# A helical minibinder against SpoVG

Target, septation protein SpoVG: MQITDIKVRKLFNEGPMKAIVSVTFDGQLAVHDIKVIYARDKFFIVMPSRKNPDETYRDIVHPINAQFRGVLESAVVEAYEAALAQQEAEQAQAAAEAKEAEGTATV

Starting binder, 63 residues: PEEEFMREFYDFIDRFFSRVEKLEKLGGSEETDELLVELYRRFSPAMNKMLDRYEKMMEELEE

Predicted complex (target, then binder):
């Protein structure tokens, strides 16, 4: 089973939850709501769960071997890091362009 | 209230990683790998419950 696409749906600026991610396997199956967490100097992922009416949470989907869990976690964390770096670069570029536009936008 | 959540969150994380670390030290047997998978399977629902509480608190603070 191959990870063929990873989309970072949300990035969070504060708190332990850093991102919400969707992963596509073999170009055929997408899993949504995988979460990227940072705590104790470590990134890790949390698989999606279903909240039942009785307030219990049930597992929906998970890796069934430790090796693949590690592969999936590493790939998702790398995608998060790339998305964060891209967002920071875009924000820096937008700020530079706004400042440059302000300086060149003479009436 | 945010401080209380972070205390509960870190307590949970510390306990979880302690169990993971013990299983990893036992070695990479097929039985140990199955126990690790089961531990992570149980971890996700509990963590999602905590993360839902956090997200709700943050939404209230933004208002």
């Amino acid at each position: 089973m191959q990870i063929t696409d990873i989309k970072v749906r949300k990035l969070f600026n504060e708190g332990p939850m850093k991102a919400i991610v969707s992963v596509t396997f073999d170009g055929q199956l997408a899993v949504h709501d995988i979460k990227v967490i940072y705590a104790r100097d470590k990134f890790f992922i949390v698989m999606p769960s279903r909240k039942n009416p009785d307030e219990t949470y049930r597992d929906i989907v998970h890796p069934i071997n430790a090796q693949f869990r590690g592969v999936l976690e590493s790939a998702v964390v790398e995608a998060y890091e790339a998305a964060l770096a891209q967002q920071e670069a875009e924000q820096a570029q937008a700020a530079a362009e706004a400042k440059e536009a302000e300086g060149t936008a003479t009436v | 209230p945010e401080e209380e959540f972070m205390r509960e969150f870190y307590d949970f994380i510390d306990r979880f990683f302690s169990r993971v670390e013990k299983l990893e030290k036992l070695g990479g047997s097929e039985e140990t790998d199955e126990l690790l998978v089961e531990l992570y399977r149980r971890f996700s629902p509990a963590m999602n419950k905590m993360l839902d509480r956090y997200e709700k608190m943050m939404e209230e603070l933004e208002e």

The site was a stretch of target strands bordered by loops and a helix. The binder's first helix lay against target Pro16, Ala39, Arg40 and Phe44. Its second ran from target Ala66 and Arg69, past Met47 and Tyr57, to the loop carrying Pro16.

All structures and binding effects here were computed, and none was measured. Below, target residues are marked as such, and all others belong to the binder. Each design was compared with the parent sequence, the best one up to that point.

## The second helix and its flanks

The first design was Tyr40Leu + Leu51Ile. Tyr40 had hydrogen-bonded to target Arg69, and Leu51 had rested against target Met17 and Ile37. For this variant, the predicted strength of binding shrank, and it was dropped. No reliable binding mode emerged. Leucine cannot make tyrosine's hydrogen bond, though the β-branched isoleucine may also have fitted poorly.

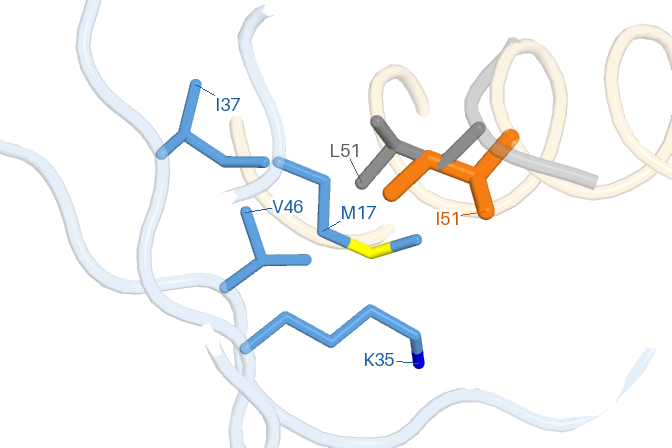
Leu51Ile near target Met17, Lys35, Ile37 and Val46, with the old side chain gray, the new one orange and target residues blue. Each close-up shows one of several predicted models, with close polar atoms joined by dashes; the text goes by what most predictions agree on, which may be fewer bonds.

In Thr32Val + Glu38Arg + Ser44Asp + Lys49Arg, the first two positions had lacked steady target contacts. Ser44 had hydrogen-bonded to the backbone of target Met47, and Lys49 had leaned on target Tyr57. The predicted consequence was strengthened binding, and all four substitutions entered the parent sequence. Asp44 kept the backbone bond and added a salt bridge to target Arg69, while Arg49 stayed on target Tyr57. The bridge plausibly outweighed repulsion from nearby target Asp59, but its contribution was not isolated.

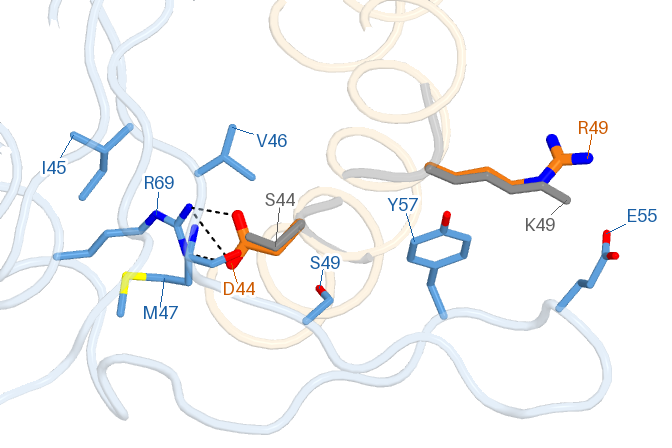
Ser44Asp and Lys49Arg with target Val46, Met47, Tyr57 and Arg69.

Next came Phe17Ile + Glu55Ala + Lys56Tyr + Met58Arg. Phe17 had contacted target Lys42 and Phe44, Glu55 had touched target Met17, Lys56 had sat near target Lys51, and Met58 had grazed target Glu14. The model suggested that affinity stayed about where it was, so the parent sequence stood. Ile17 met target Arg40 and Phe44, Arg58 paired with target Glu14, and positions 55 and 56 disengaged. Gains and losses may have cancelled.

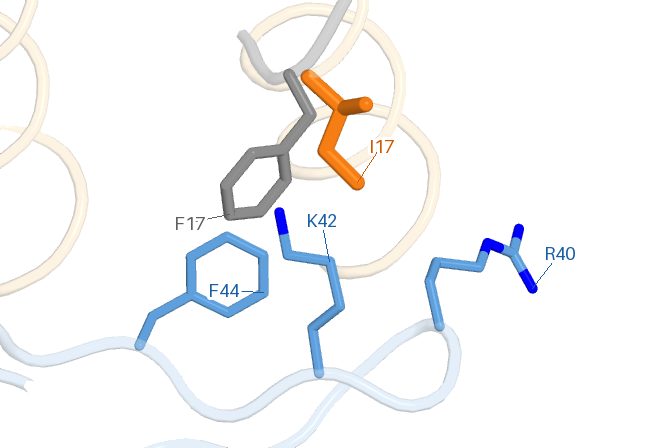
Phe17Ile beside target Arg40, Lys42 and Phe44.

Leu36Trp + Phe43Leu replaced side chains lying on target Ala66 and Phe44, respectively. Computed binding strength fell, and neither was kept. Trp36 reached target Phe44 and Arg69, and Leu43 touched target Phe44 and Val46. The binder shifted, perhaps to accommodate the indole, and Val37, Tyr40 and Arg41 each lost some packing.

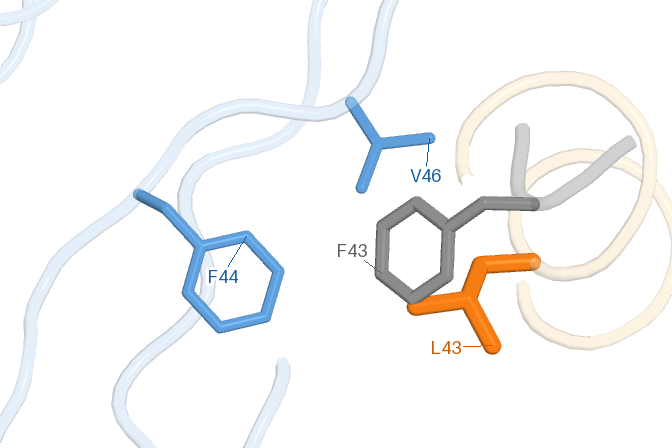
Phe43Leu with target Phe44 and Val46, the old binder superimposed on the new pose.

Leu36Phe + Tyr40Phe altered the residues facing target Ala66 and Arg69. The modelled consequence was greatly weakened binding, with no dependable placement, and the pair was discarded. Extra bulk at 36 or the missing hydroxyl at 40 could have been responsible.

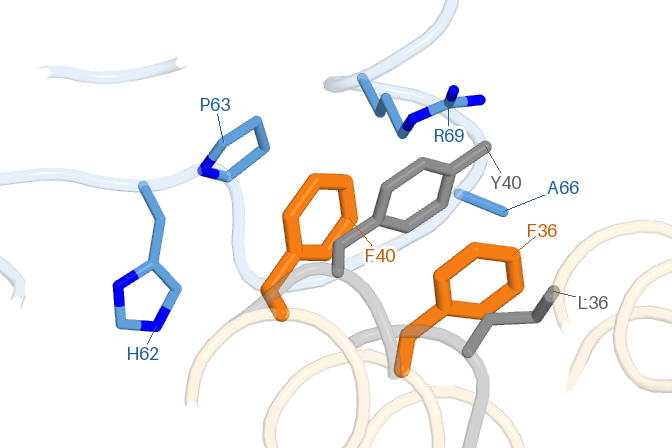
Tyr40Phe and Leu36Phe near target His62, Pro63, Ala66 and Arg69.

## Along the target strands, from Arg40 to Tyr57

In Asp14Met + Met58Glu, Asp14 had formed a salt bridge with target Arg40, while Met58 had only brushed target Glu14. The model put affinity far lower than before and could not settle on a complex, so the parent sequence remained. Both substitutions were electrostatically suspect: one removed a charge pair, and the other could bring two carboxylates together.

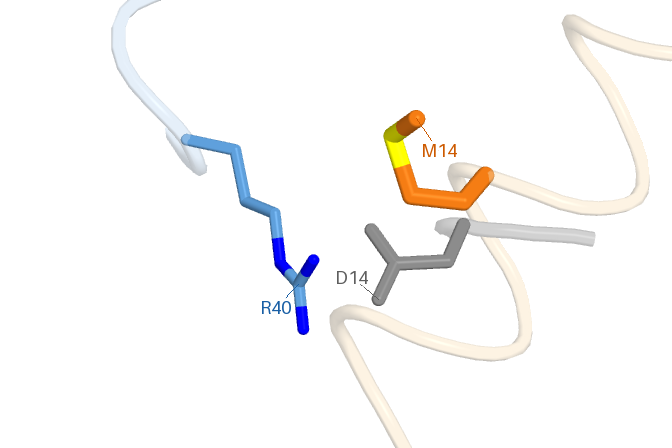
Asp14Met beside target Arg40.

Met47Ala + Glu63Gln changed a methionine nestled against target Ile37, Phe44 and Val46, and a terminal residue with no steady partner. For this variant, predicted binding strength grew, and both substitutions were carried forward. Ala47 touched only target Val46, but Phe9 now reached target Ile37 and Phe43 reached target Val46. A small, helix-favoring residue may have let the surrounding rings settle closer.

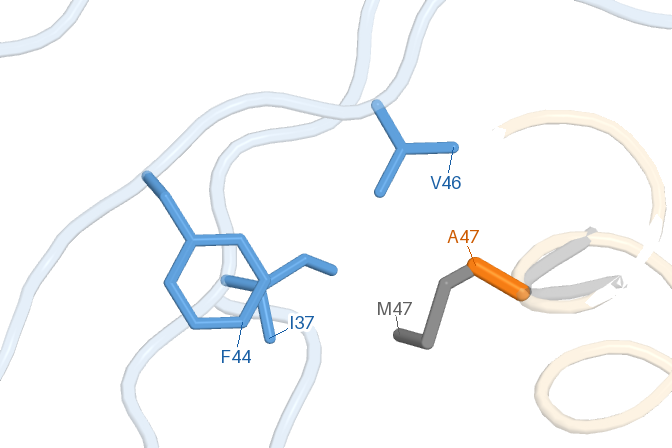
Met47Ala among target Ile37, Phe44 and Val46.

The next design was Ile13Pro + Phe17Tyr + Asp44Ser + Asn48Gln. Ile13 and Phe17 had shared target Phe44, Asp44 had bridged to target Arg69, and Asn48 had hydrogen-bonded to target Lys35, Ser49 and the Met47 backbone. The predicted consequence was much weaker binding, without a credible pose, and nothing was retained. Proline probably disturbed the first helix, although the altered polar side chains could also have mattered.

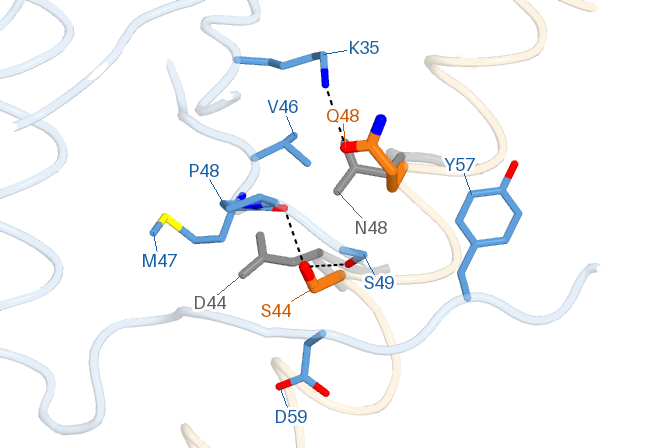
Asn48Gln and Asp44Ser with target Lys35, Met47, Ser49, Tyr57 and Asp59.

Arg49Phe + Asp52Leu replaced residues that both lay against target Tyr57, with Asp52 also hydrogen-bonding to it. The model suggested lower affinity, and the design was set aside. Phe49 still met the ring, but Leu52 hardly reached it and Asn48 no longer leaned on it. Added hydrophobicity apparently did not replace a polar partner.

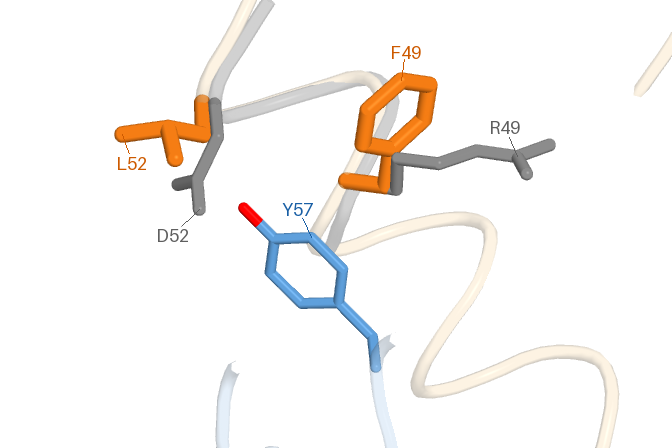
Asp52Leu and Arg49Phe around target Tyr57.

## The aromatic contacts and the center of the interface

In Tyr10Ile + Glu55Trp, Tyr10 had covered target Ala39 and Arg40, and Glu55 had touched target Met17. Predicted binding strength shrank, leaving the parent sequence in place. Ile10 kept the same partners, while Trp55 met target Phe12 instead. These contacts did not clearly explain the loss.

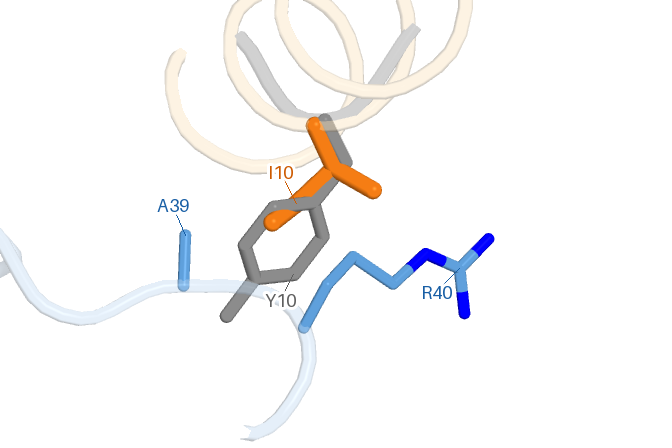
Tyr10Ile against target Ala39 and Arg40.

Phe9Lys + Tyr40Phe changed one ring resting on target Pro16 and Ile37 and another lying along target Arg69. The computed consequence was sharply weakened binding, with no trustworthy complex, and the design was dropped. A charge in a hydrophobic patch was probably costly, but Tyr40Phe had now appeared in two large losses and could not be excused.

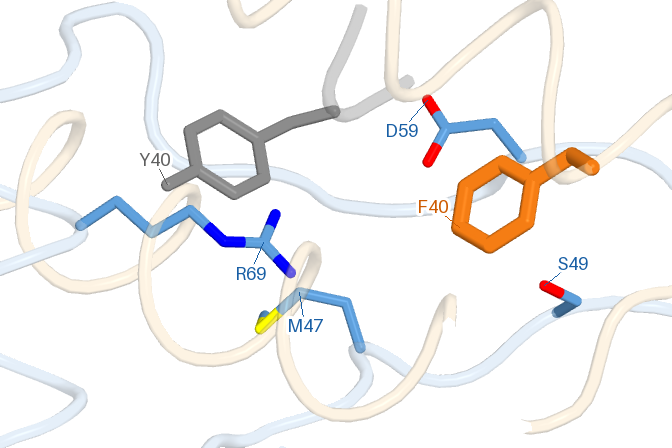
Tyr40Phe with target Met47, Ser49, Asp59 and Arg69, the variant superimposed on the earlier pose.

In Phe17Met + Pro45Val, Phe17 had contacted target Lys42 and Phe44, and Pro45 had sat on target Tyr57 and Asp59. The model suggested higher affinity, and this became the parent sequence. The binder's Met17 held target Phe44, and Val45 kept proline's partners. Ile13, Phe16 and Tyr40 gained packing on target Ala39, Phe44 and Ala66, respectively. Removing a mid-helix proline, or adding flexibility at 17, may have improved the seating.

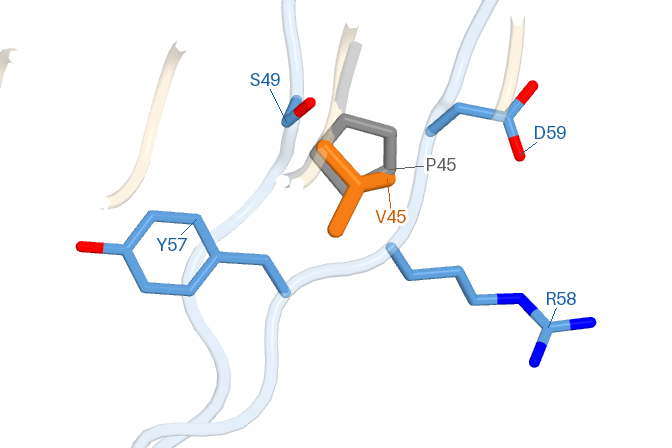
Pro45Val near target Ser49, Tyr57, Arg58 and Asp59.

Asp44Pro + Asp52Glu replaced the aspartate engaging target Arg69 and the Met47 backbone, and the one bonded to target Tyr57. Expected binding strength shrank greatly, no convincing pose was found, and neither substitution was kept. Proline cannot make those polar contacts and may have bent the helix; the longer glutamate may also have been misaligned.

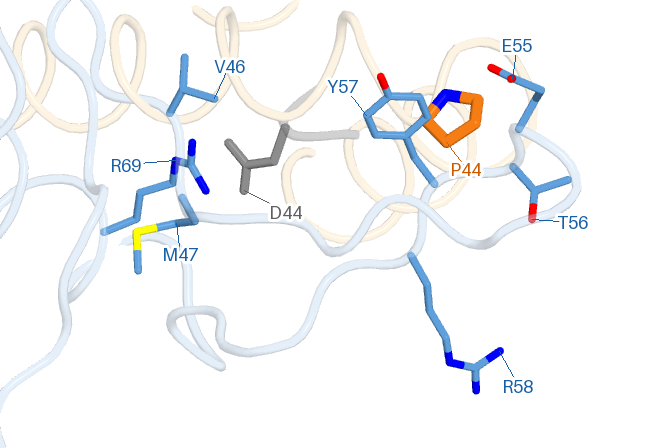
Asp44Pro with target Val46, Met47, Tyr57 and Arg69, the variant overlaid on the earlier pose.

## The edges near target Met17 and Arg69

Glu2Ile + Glu55Gln involved residues with no steady target contact in this parent sequence. The predicted consequence was roughly preserved binding, and the pair was not adopted. Gln55 touched target Met17, a peripheral contact that seemed to add little.

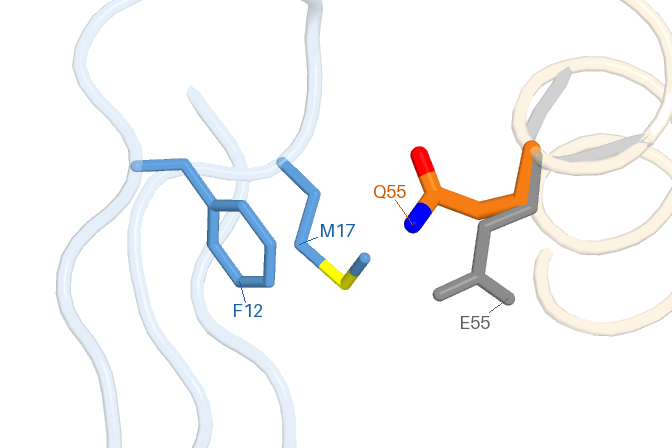
Glu55Gln beside target Phe12 and Met17.

Met17Glu + Tyr40Arg changed the binder methionine on target Phe44 and the tyrosine on target Ala66 and Arg69. The model left affinity lower than before, so the parent sequence stood. Glu17 formed a salt bridge with target Lys42, but Arg40 placed positive charge beside target Arg69. That repulsion may have outweighed the new pair.

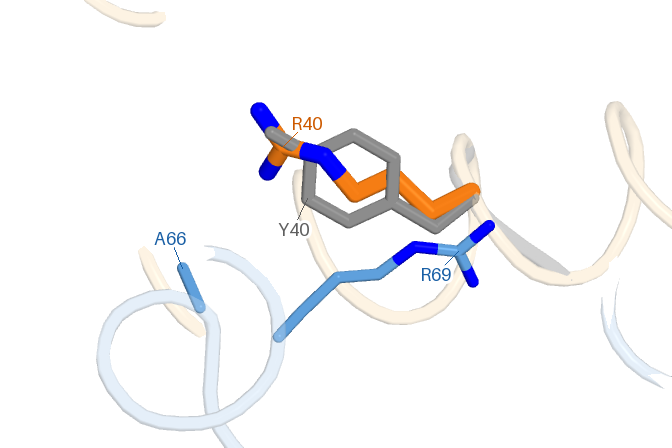
Tyr40Arg with target Ala66 and Arg69.

In Glu3Ala + Glu55Gln, neither glutamate had consistently touched the target. Predicted binding strength persisted at about the same level, and the parent sequence was unchanged. Gln55 again reached target Met17 and Ala3 stayed free, suggesting that these positions were permissive.

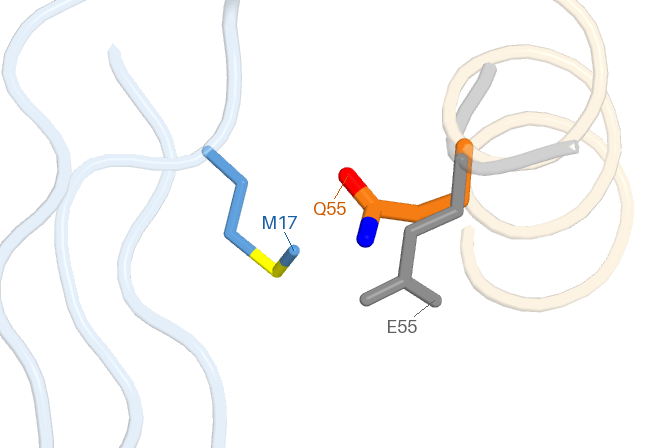
Glu55Gln next to target Met17.

Asp33Leu + Leu36Trp + Val45Asn + Tyr54Leu spanned the second helix. Asp33 had hydrogen-bonded to the backbone of target Ala66, a residue Leu36 also touched. Val45 had lain on target Tyr57 and Asp59, and Tyr54 on target Gly15 and Pro16. The modelled consequence was greatly weakened binding, and the design was discarded. Asn45 hydrogen-bonded to target Ser49, Asp59 and the Tyr57 backbone, and Trp36 stayed on target Ala66. However, Leu33 lost the backbone bond and Leu54 lost target Gly15. The new central bonds apparently could not offset looser ends or bulk at 36.

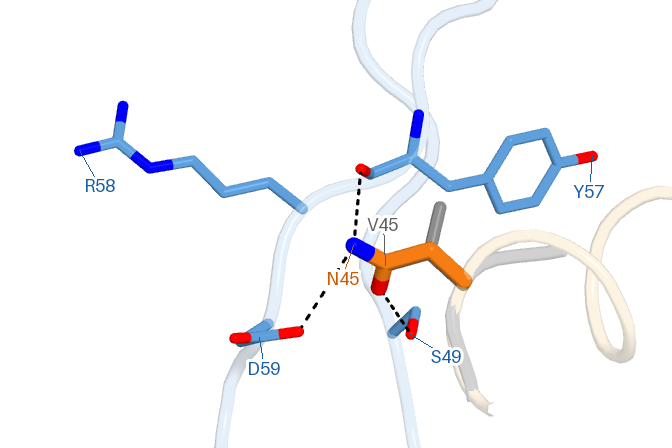
Val45Asn among target Ser49, Tyr57, Arg58 and Asp59.

## The whole interface

The best design overall: PEEEFMREFYDFIDRFMSRVEKLEKLGGSEEVDELLVRLYRRFDVAANRMLDRYEKMMEELEQ

It carried Phe17Met + Thr32Val + Glu38Arg + Ser44Asp + Pro45Val + Met47Ala + Lys49Arg + Glu63Gln. Its interface was modelled with confidence, and it was predicted to bind far better than the starting binder.

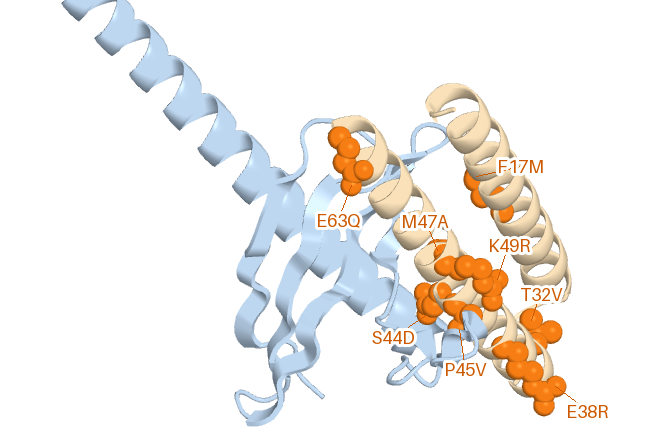
The final complex, with the target pale blue, the binder pale orange and side chains that differ from the start as orange spheres.

Because substitutions always came in groups, preferences at single positions remain inferences. The predictions favored a polar center: Asp44 for target Arg69 and the Met47 backbone, Asn48 for target Lys35 and Ser49, and Asp52 for target Tyr57. Further out, they favored keeping Asp14 opposite target Arg40, Asp33 at the target Ala66 backbone, and Tyr40 along target Arg69.

Around these, they favored hydrophobic cover, with Phe9, Leu51 and Tyr54 around target Pro16, and Tyr10, Ile13 and Met17 across target Ala39 and Phe44. Modest side chains suited the second helix: leucine at 36, valine at 45 and alanine at 47. The predictions argued against prolines within the helices, aromatic bulk at 36, positive charge at 9 or 40, and trading the interface aspartates for hydrophobic residues.